# Reshaping a minibinder, change by change

Our target is an EAL domain-containing protein from the Rhizobium/Agrobacterium group.

Target sequence: MRKFIVEVTSRATVILDETKFNDELMKGFNACVQDFGTGVEALNLHARHIAERAVAGEYFDKGDFAEGYGIVRDAGIEVAVHNDVDVEILAQGVPA

Starting binder sequence: MKEYPFSFINAILIAIVLKSKNLEEIYENFYKFLEEYKDIISEKNKEKIIRFFLKLVEKLRKR

The two are predicted to dock like this:
């Protein structure tokens, strides 16, 4: 039996339309899910959060409901998970 | 396609939990919401909304 450690890196592009993804929307998220605050600094936290969920397999198509945000297009969210994945073996097989 | 105000579903769900008098009224109002918006809530989204609402009730009623 051999143990391998492999790193897989995924990337996503997140676009937030601030006319829709505004402080009122973020206050709703903060009450429902987790307090990320409001304003420009909170946008980074939301972009990370959305990217994590999308890479994990959550659907963010325009008509989808996303927990904490409502309908994706109404929230001003666009996300695309990149098709290319970087894979690196960090530790070759070792006896377990 | 008609656009809705941002986060209007979240706002409605929060109001249902906070403005209803008791747990029975919370679920009654949630059921009315689902029926009222059934033409714009897909079956896929309905399942997600139900799951989220149960979490929301637990979170907001424990404050």
């Amino acid at each position: 039996m051999r143990k391998f450690i492999v790193e897989v890196t995924s990337r996503a592009t997140v676009i937030l339309d601030e006319t829709k993804f505004n402080d009122e929307l973020m206050k709703g998220f903060n009450a429902c899910v987790q307090d990320f605050g409001t304003g420009v600094e909170a946008l980074n936290l939301h972009a990370r959060h959305i990217a994590e969920r999308a890479v994990a397999g959550e659907y963010f198509d325009k008509g989808d409901f996303a927990e904490g945000y409502g309908i994706v297009r109404d929230a001003g969210i666009e996300v695309a998970v990149h098709n290319d994945v970087d894979v690196e073996i960090l530790a070759q097989g070792v006896p377990a | 396609m008609k656009e809705y105000p941002f986060s209007f579903i979240n706002a409605i769900l929060i109001a249902i939990v906070l403005k209803s008098k008791n747990l029975e009224e919370i679920y009654e109002n949630f059921y009315k919401f689902l029926e009222e918006y059934k033409d714009i809530i897909s079956e896929k989204n309905k399942e997600k909304i139900i799951r989220f609402f149960l979490k929301l009730v637990e979170k907001l009623r424990k404050r």

All the structures and effects on binding that follow come from a structure prediction model, and none has been measured at the bench.

## 1. I49M

We begin with I49M, in the binder's third helix, and predicted binding is essentially unchanged. A branched hydrophobic side chain becomes a more flexible one, but the model cannot place either version on the target with confidence, so we have no contacts to compare. The starting sequence remains our working design.

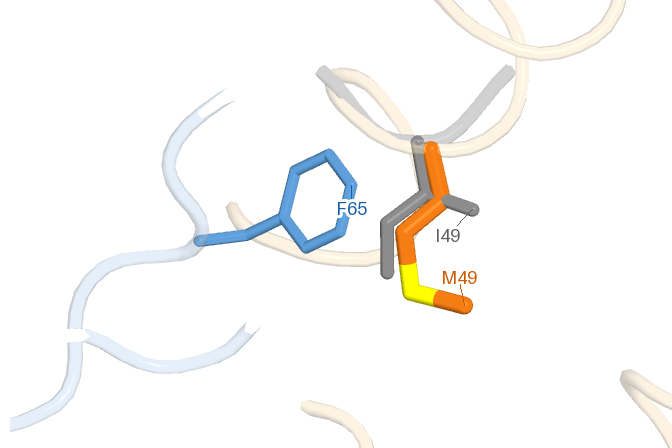
I49M beside target F65, with the old side chain gray, the new one orange and target residues blue, as in every close-up. The close-ups each come from a single predicted structure, whose polar contacts are dashed; only those that persist from model to model count as bonds in the text.

## 2. I9Y/F52A

Next comes I9Y/F52A, which is predicted to weaken binding. The binder gains an aromatic ring in helix 1 and loses one in helix 3. Its placement is still uncertain, so contacts cannot tell us which change matters, and we keep neither.

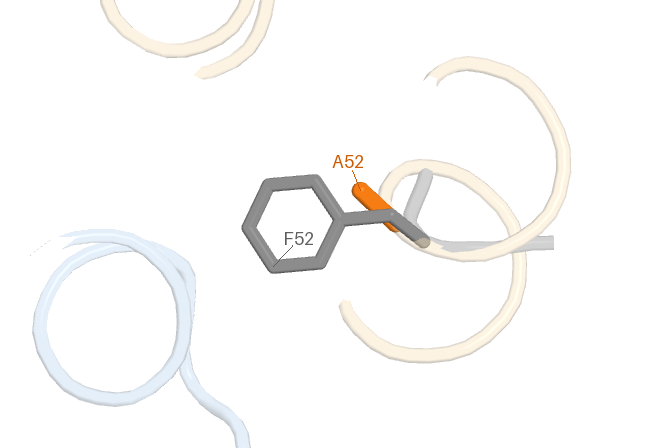
F52A, with the old binder laid onto the new pose and no target residue near enough to draw.

## 3. F52R

With F52R alone, predicted binding is reduced. A flexible, positively charged side chain replaces the ring in helix 3. That hints at a role for phenylalanine, although we have no reliable pose to show us what it does. F52 stays.

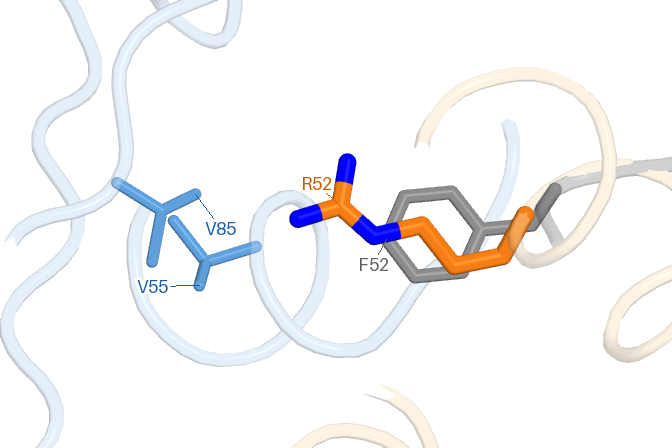
F52R with target V55 and V85, the old binder superimposed on the new pose.

## 4. A11L/K48R

Now we try A11L/K48R, and the modelled interface improves. For the first time, the binder settles into a definite position. Its R48, in helix 3, lies against target Y59 and forms a salt bridge with target D64, while L11, in helix 1, just grazes target E24.

Arginine plausibly suits this spot because its flat, charged tip can both pair with an acid and rest on a ring. Still, the changes arrive together, so we cannot divide the credit. Both enter the working design.

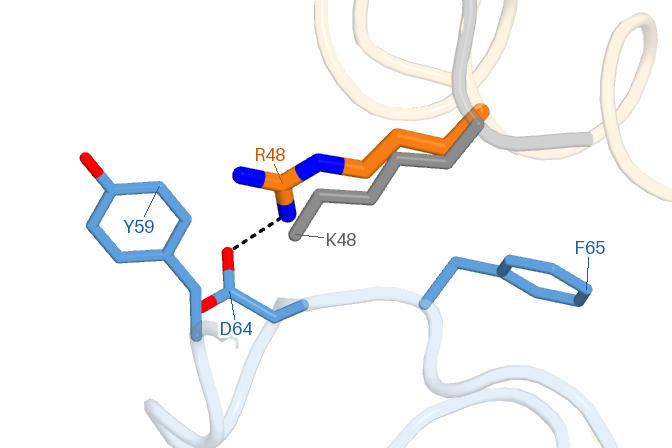
K48R with target Y59, D64 and F65.

## 5. F52L

F52L is expected to be a much weaker binder. In the working design, binder F52 nestles against target C32, F65 and E67; with leucine, the model no longer finds a dependable pose. Leucine is hydrophobic too, so the site seems to ask for something more, perhaps the breadth and flatness of a ring. We keep phenylalanine.

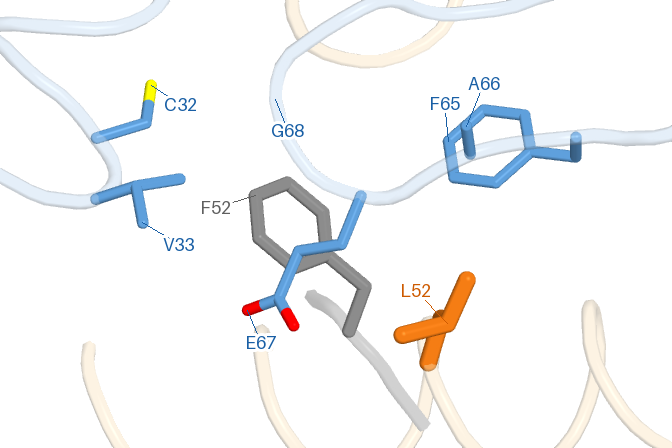
F52L among target C32, V33, F65, A66, E67 and G68.

## 6. F8N

F8N, in the loop leading into helix 1, is predicted to strengthen binding greatly. The old phenylalanine only brushes target E24, whereas asparagine makes a hydrogen bond to the backbone of target Y69. The neighbours adjust as well: binder I9 takes over from F6 against target I71, and binder L13 meets target F65.

A reasonable reading is that a short polar side chain suits this exposed backbone better than a bulky ring, and helps helix 1 seat itself. We carry F8N forward.

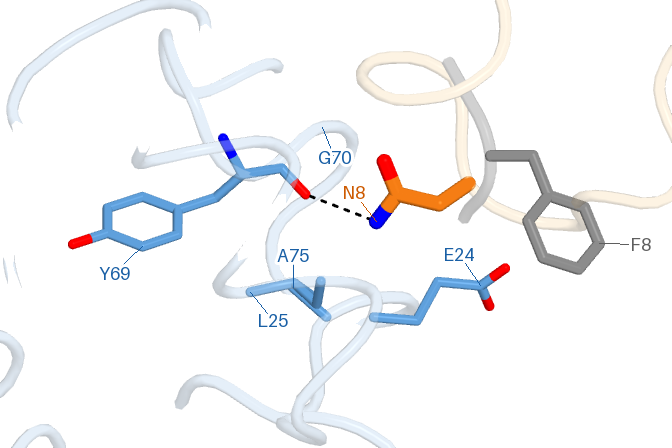
F8N with target E24, L25, Y69, G70 and A75.

## 7. N10P

When we make N10P, near the start of helix 1, the modelled interface deteriorates. Binder N10 rests on target G68 and Y69 and hydrogen bonds to the G68 backbone. Proline still touches both and reaches target G70, but it cannot donate a hydrogen bond.

Although binder L11 gains target G28, binder N8 loses its bond to target Y69 and binder L13 leaves target F65. The new packing apparently cannot repay those losses, so N10 stays.

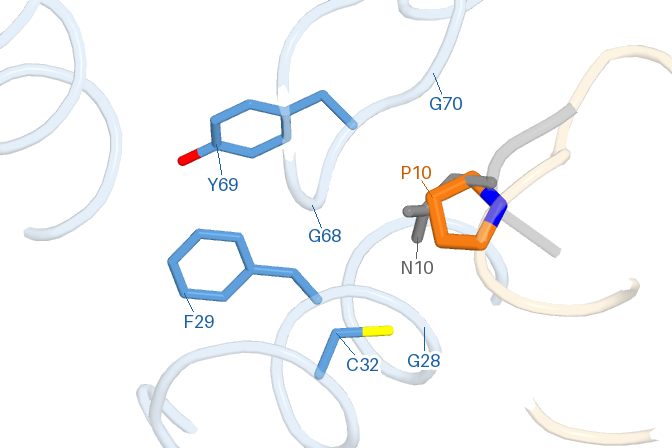
N10P with target G28, F29, C32, G68, Y69 and G70.

## 8. I49V/F52D

For I49V/F52D, predicted binding is sharply reduced. Both original helix 3 residues lean on target F65, and without them the binder's position becomes uncertain. Valine shortens one side chain, while aspartate brings a negative charge to a largely hydrophobic site beside target E67. Either could do harm, and we discard the pair.

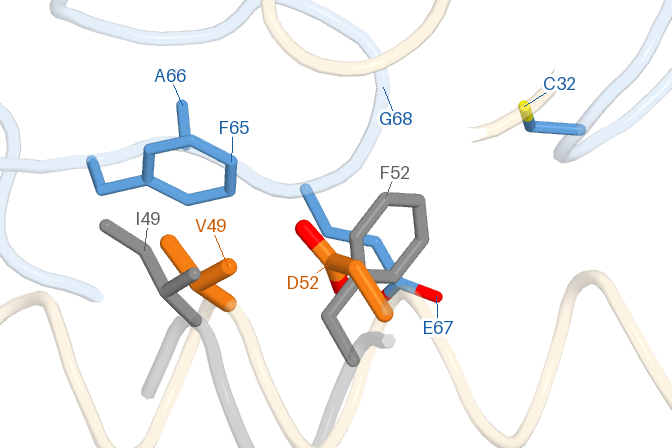
I49V/F52D with target C32, F65, A66, E67 and G68.

## 9. N10P/L11Q

N10P/L11Q, both in helix 1, is predicted to weaken binding greatly. Binder Q11 replaces leucine's packing against target E24 with a hydrogen bond to that residue's backbone, and P10 spreads onto target F65 and G70. But the bonds to target G68 and Y69 vanish again, as does binder L13's contact with target F65. A hydrogen bond elsewhere seems to be no substitute. The working design stands.

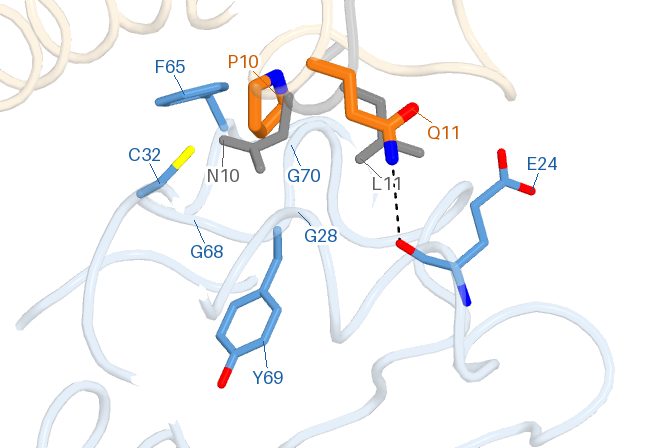
N10P/L11Q with target E24, G28, C32, F65, G68, Y69 and G70.

## 10. P5G/K62L

We turn to the loops near the binder's two ends with P5G/K62L, and predicted binding is improved. Neither position holds a consistent contact with the target, before or after, so the contacts do not explain this result. Glycine frees the backbone and leucine removes a charge, but whether either effect matters here is unknown. Both changes join the working design.

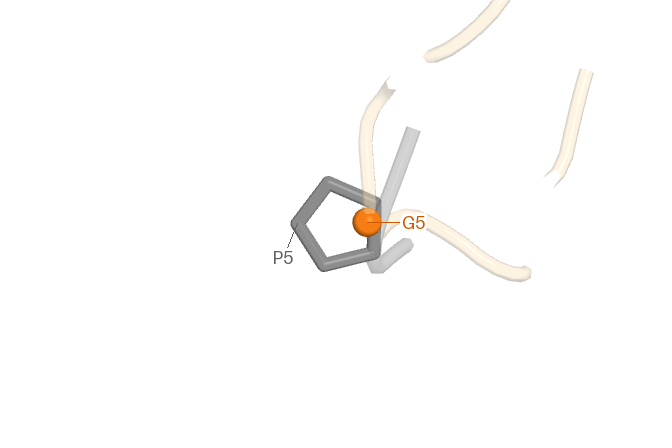
P5G, with no target residue close enough to appear.

## 11. N10P/L56I

With N10P/L56I, the modelled interface deteriorates badly. In helix 3, isoleucine touches target C32 just as leucine does. Around helix 1, however, the hydrogen bonds to target G68 and Y69 disappear, and binder F6 leaves target E24 to replace binder I9 at target I71. Binder F52 gains target V33 and G68, evidently without compensating. The lost bonds echo variant 7, though L56I may contribute, and we adopt neither change.

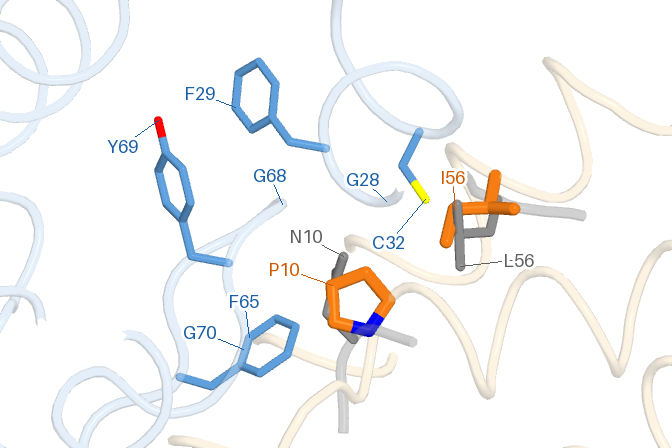
N10P/L56I with target G28, F29, C32, F65, G68, Y69 and G70.

## 12. N10P/I14L

N10P/I14L is expected to be a weaker binder. Position 14, in helix 1, shifts along the target's helix from G28 and C32 to A31 and C32. Helix 3 picks up contacts, including a hydrogen bond from binder K59 to the backbone of target V33. These gains may soften the blow, but the bonds to target G68 and Y69 are missing once more. We set the pair aside.

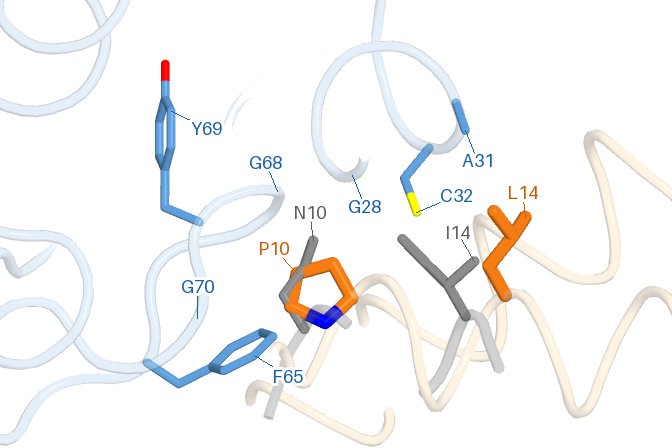
N10P/I14L with target G28, A31, C32, F65, G68, Y69 and G70.

## 13. N22S

N22S leaves predicted binding about where it is. This binder loop position makes no lasting contact with the target as asparagine or as serine, which probably explains why exchanging small polar residues matters so little. The working design retains N22.

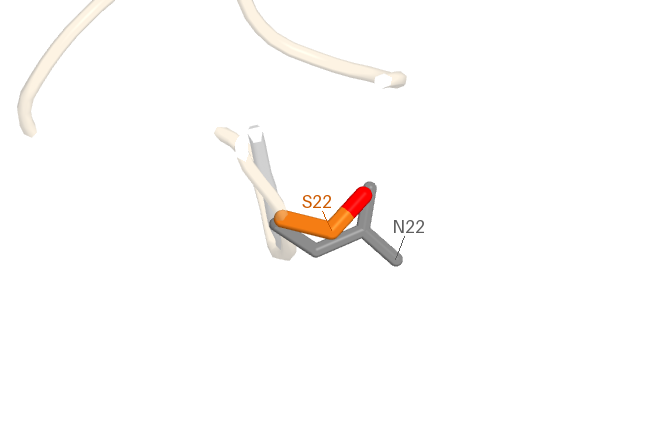
N22S, with no target residue within drawing distance.

## 14. I9F/K59Y

Now consider I9F/K59Y, for which predicted binding is practically unchanged. In helix 1, binder F9 sits against target F65 and I71, as isoleucine does. In helix 3, binder Y59 preserves lysine's contact with target C32. The rings appear to fit without finding new partners, so we stay with I9 and K59.

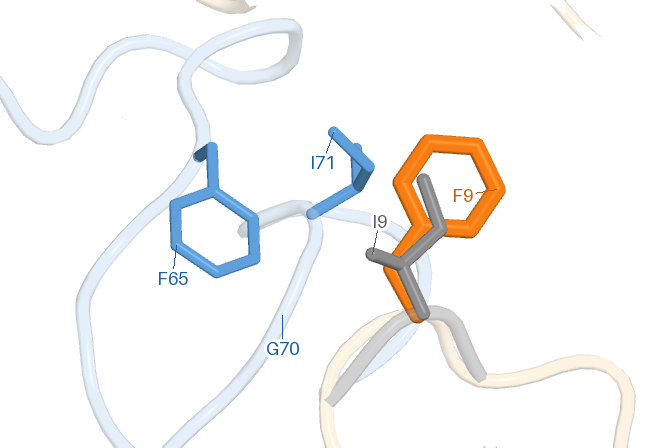
I9F with target F65, G70 and I71.

## 15. N10Q/K59Y

N10Q/K59Y is predicted to weaken binding severely. Notice that binder Q10 actually extends its hydrogen bonding along the target backbone, from G68 to Y69 and G70 as well. Meanwhile, binder I14 loses target C32, and position 59 gives up C32 for a glancing touch on target A31.

Perhaps the longer glutamine props the binder away from the target's helix. K59Y is tolerated in variant 14, which points toward N10Q without isolating it. Extra hydrogen bonds need not improve a prediction, and we keep neither change.

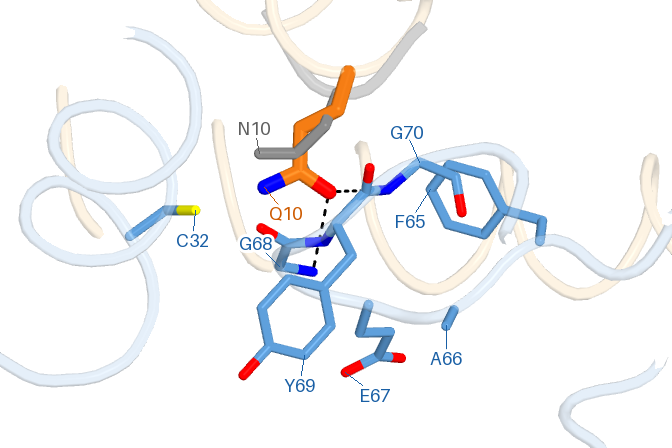
N10Q with target C32 and the stretch from F65 to G70.

## 16. L11A/R48K

L11A/R48K undoes variant 4, and predicted binding is greatly reduced. Binder K48 keeps the salt bridge to target D64 but no longer rests on target Y59. Binder A11 falls short of target E24, and binder F6 loses that residue too. So the salt bridge alone seems insufficient, with the packing at one or both sites also mattering. L11 and R48 remain.

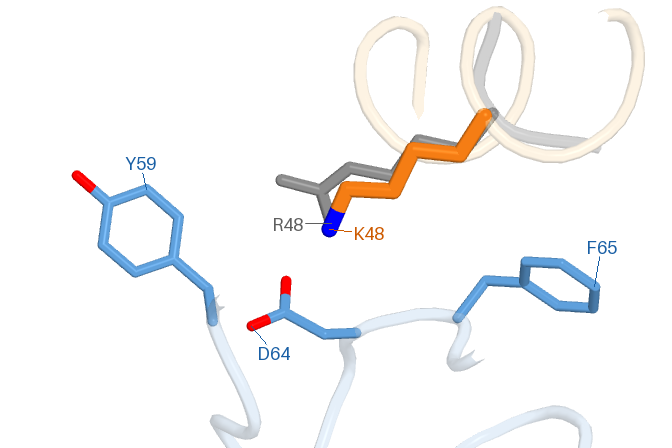
R48K with target Y59, D64 and F65.

## 17. F6A/I49Y

F6A/I49Y is expected to be a far weaker binder. Beforehand, F6 in the binder's opening loop touches target E24, and I49 in helix 3 touches target F65; afterward, no pose is trustworthy. Alanine may remove useful packing, or tyrosine may crowd F65. We cannot separate those possibilities, and we leave both changes behind.

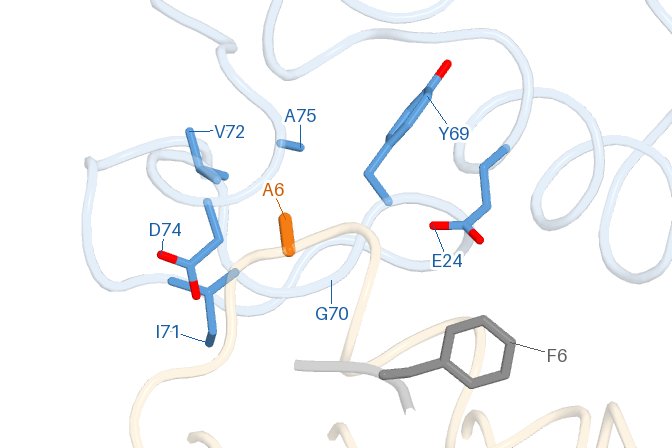
F6A laid onto the earlier design's pose, with target E24, Y69, G70, I71, V72, D74 and A75.

## 18. N10P

We return to N10P alone, now with G5 and L62 in place, and the modelled interface deteriorates steeply. Binder P10 gains target G70 and binder L11 gains target G28, but the hydrogen bonds to target G68 and Y69 go. Binder F6 also parts from target E24, and binder L13 from target F65. Proline by itself therefore suffices for a large predicted loss, probably by loosening the hold on the target's loop. We retain asparagine.

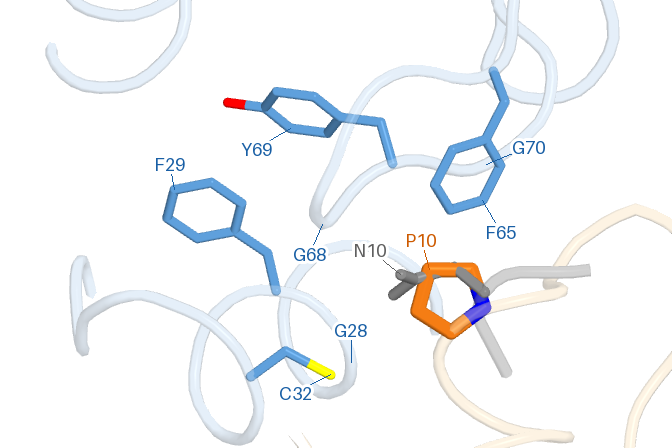
N10P with target G28, F29, C32, F65, G68, Y69 and G70.

## 19. F52R

Applied to the present working design, F52R is predicted to weaken binding drastically. This time we can see what is given up: the ring's fit against target C32, F65 and E67. Arginine might in principle pair with E67, yet the model cannot settle on a placement. As with leucine, losing the aromatic surface is a likely cause, and F52 stays.

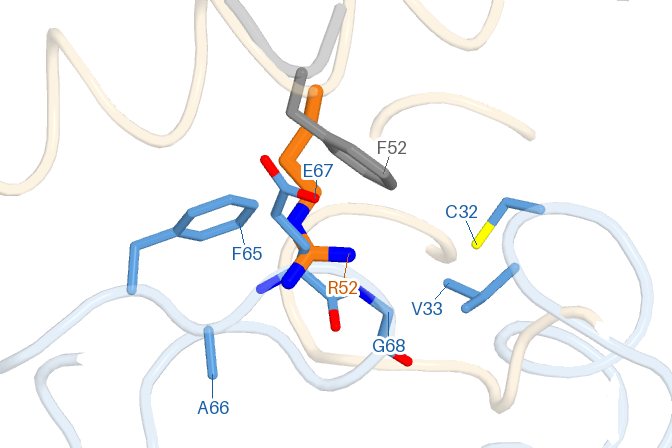
F52R laid onto the earlier design's pose, with target C32, V33, F65, A66, E67 and G68.

## What this target wants

Our best design is variant 10, which carries P5G/F8N/A11L/K48R/K62L relative to the start. It has a confidently modelled interface and is expected to be a much stronger binder than the starting sequence.

Final binder sequence: MKEYGFSNINLILIAIVLKSKNLEEIYENFYKFLEEYKDIISEKNKERIIRFFLKLVEKLRLR

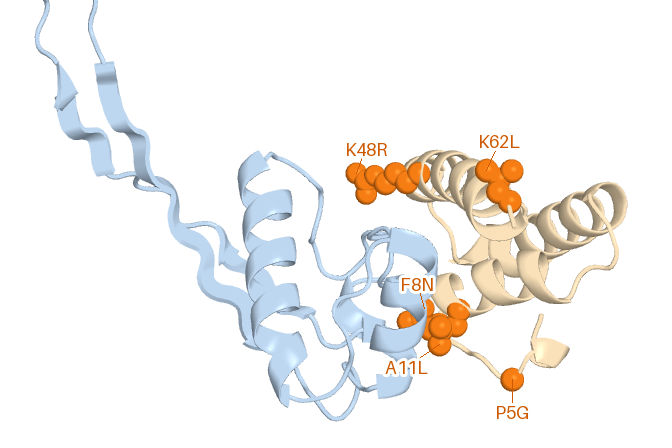
The whole final complex, with the target pale blue, the binder pale orange and side chains that differ from the start as orange spheres.

So what should you take away? First, the predictions favor short hydrogen bond donors facing the target's glycine-rich loop. Binder N8 and N10 engage the backbone of target Y69 and G68, respectively. Binder N45 does likewise at target G63 and F65, though we never vary it.

Second, they favor hydrophobic cover over target F65 and C32. Binder F52 spans both, and no replacement we try matches its ring. Binder I9, L13 and I49 surround F65, while I14, L56 and K59 meet C32.

Third, they favor binder R48 and L11, tested only as a pair: arginine against target Y59 and D64, and leucine against target E24. Binder K55, also never varied, adds a salt bridge to target E67. G5 and L62 in the binder help jointly, for reasons the contacts do not reveal.

Finally, the predictions argue against proline at binder position 10, and probably glutamine too, against restoring phenylalanine at 8, against F6A/I49Y as a pair, and against small, aliphatic or charged residues at 52. They favor a binder that keeps both its asparagine bonds to the target's loop and the hydrophobic packing beside them.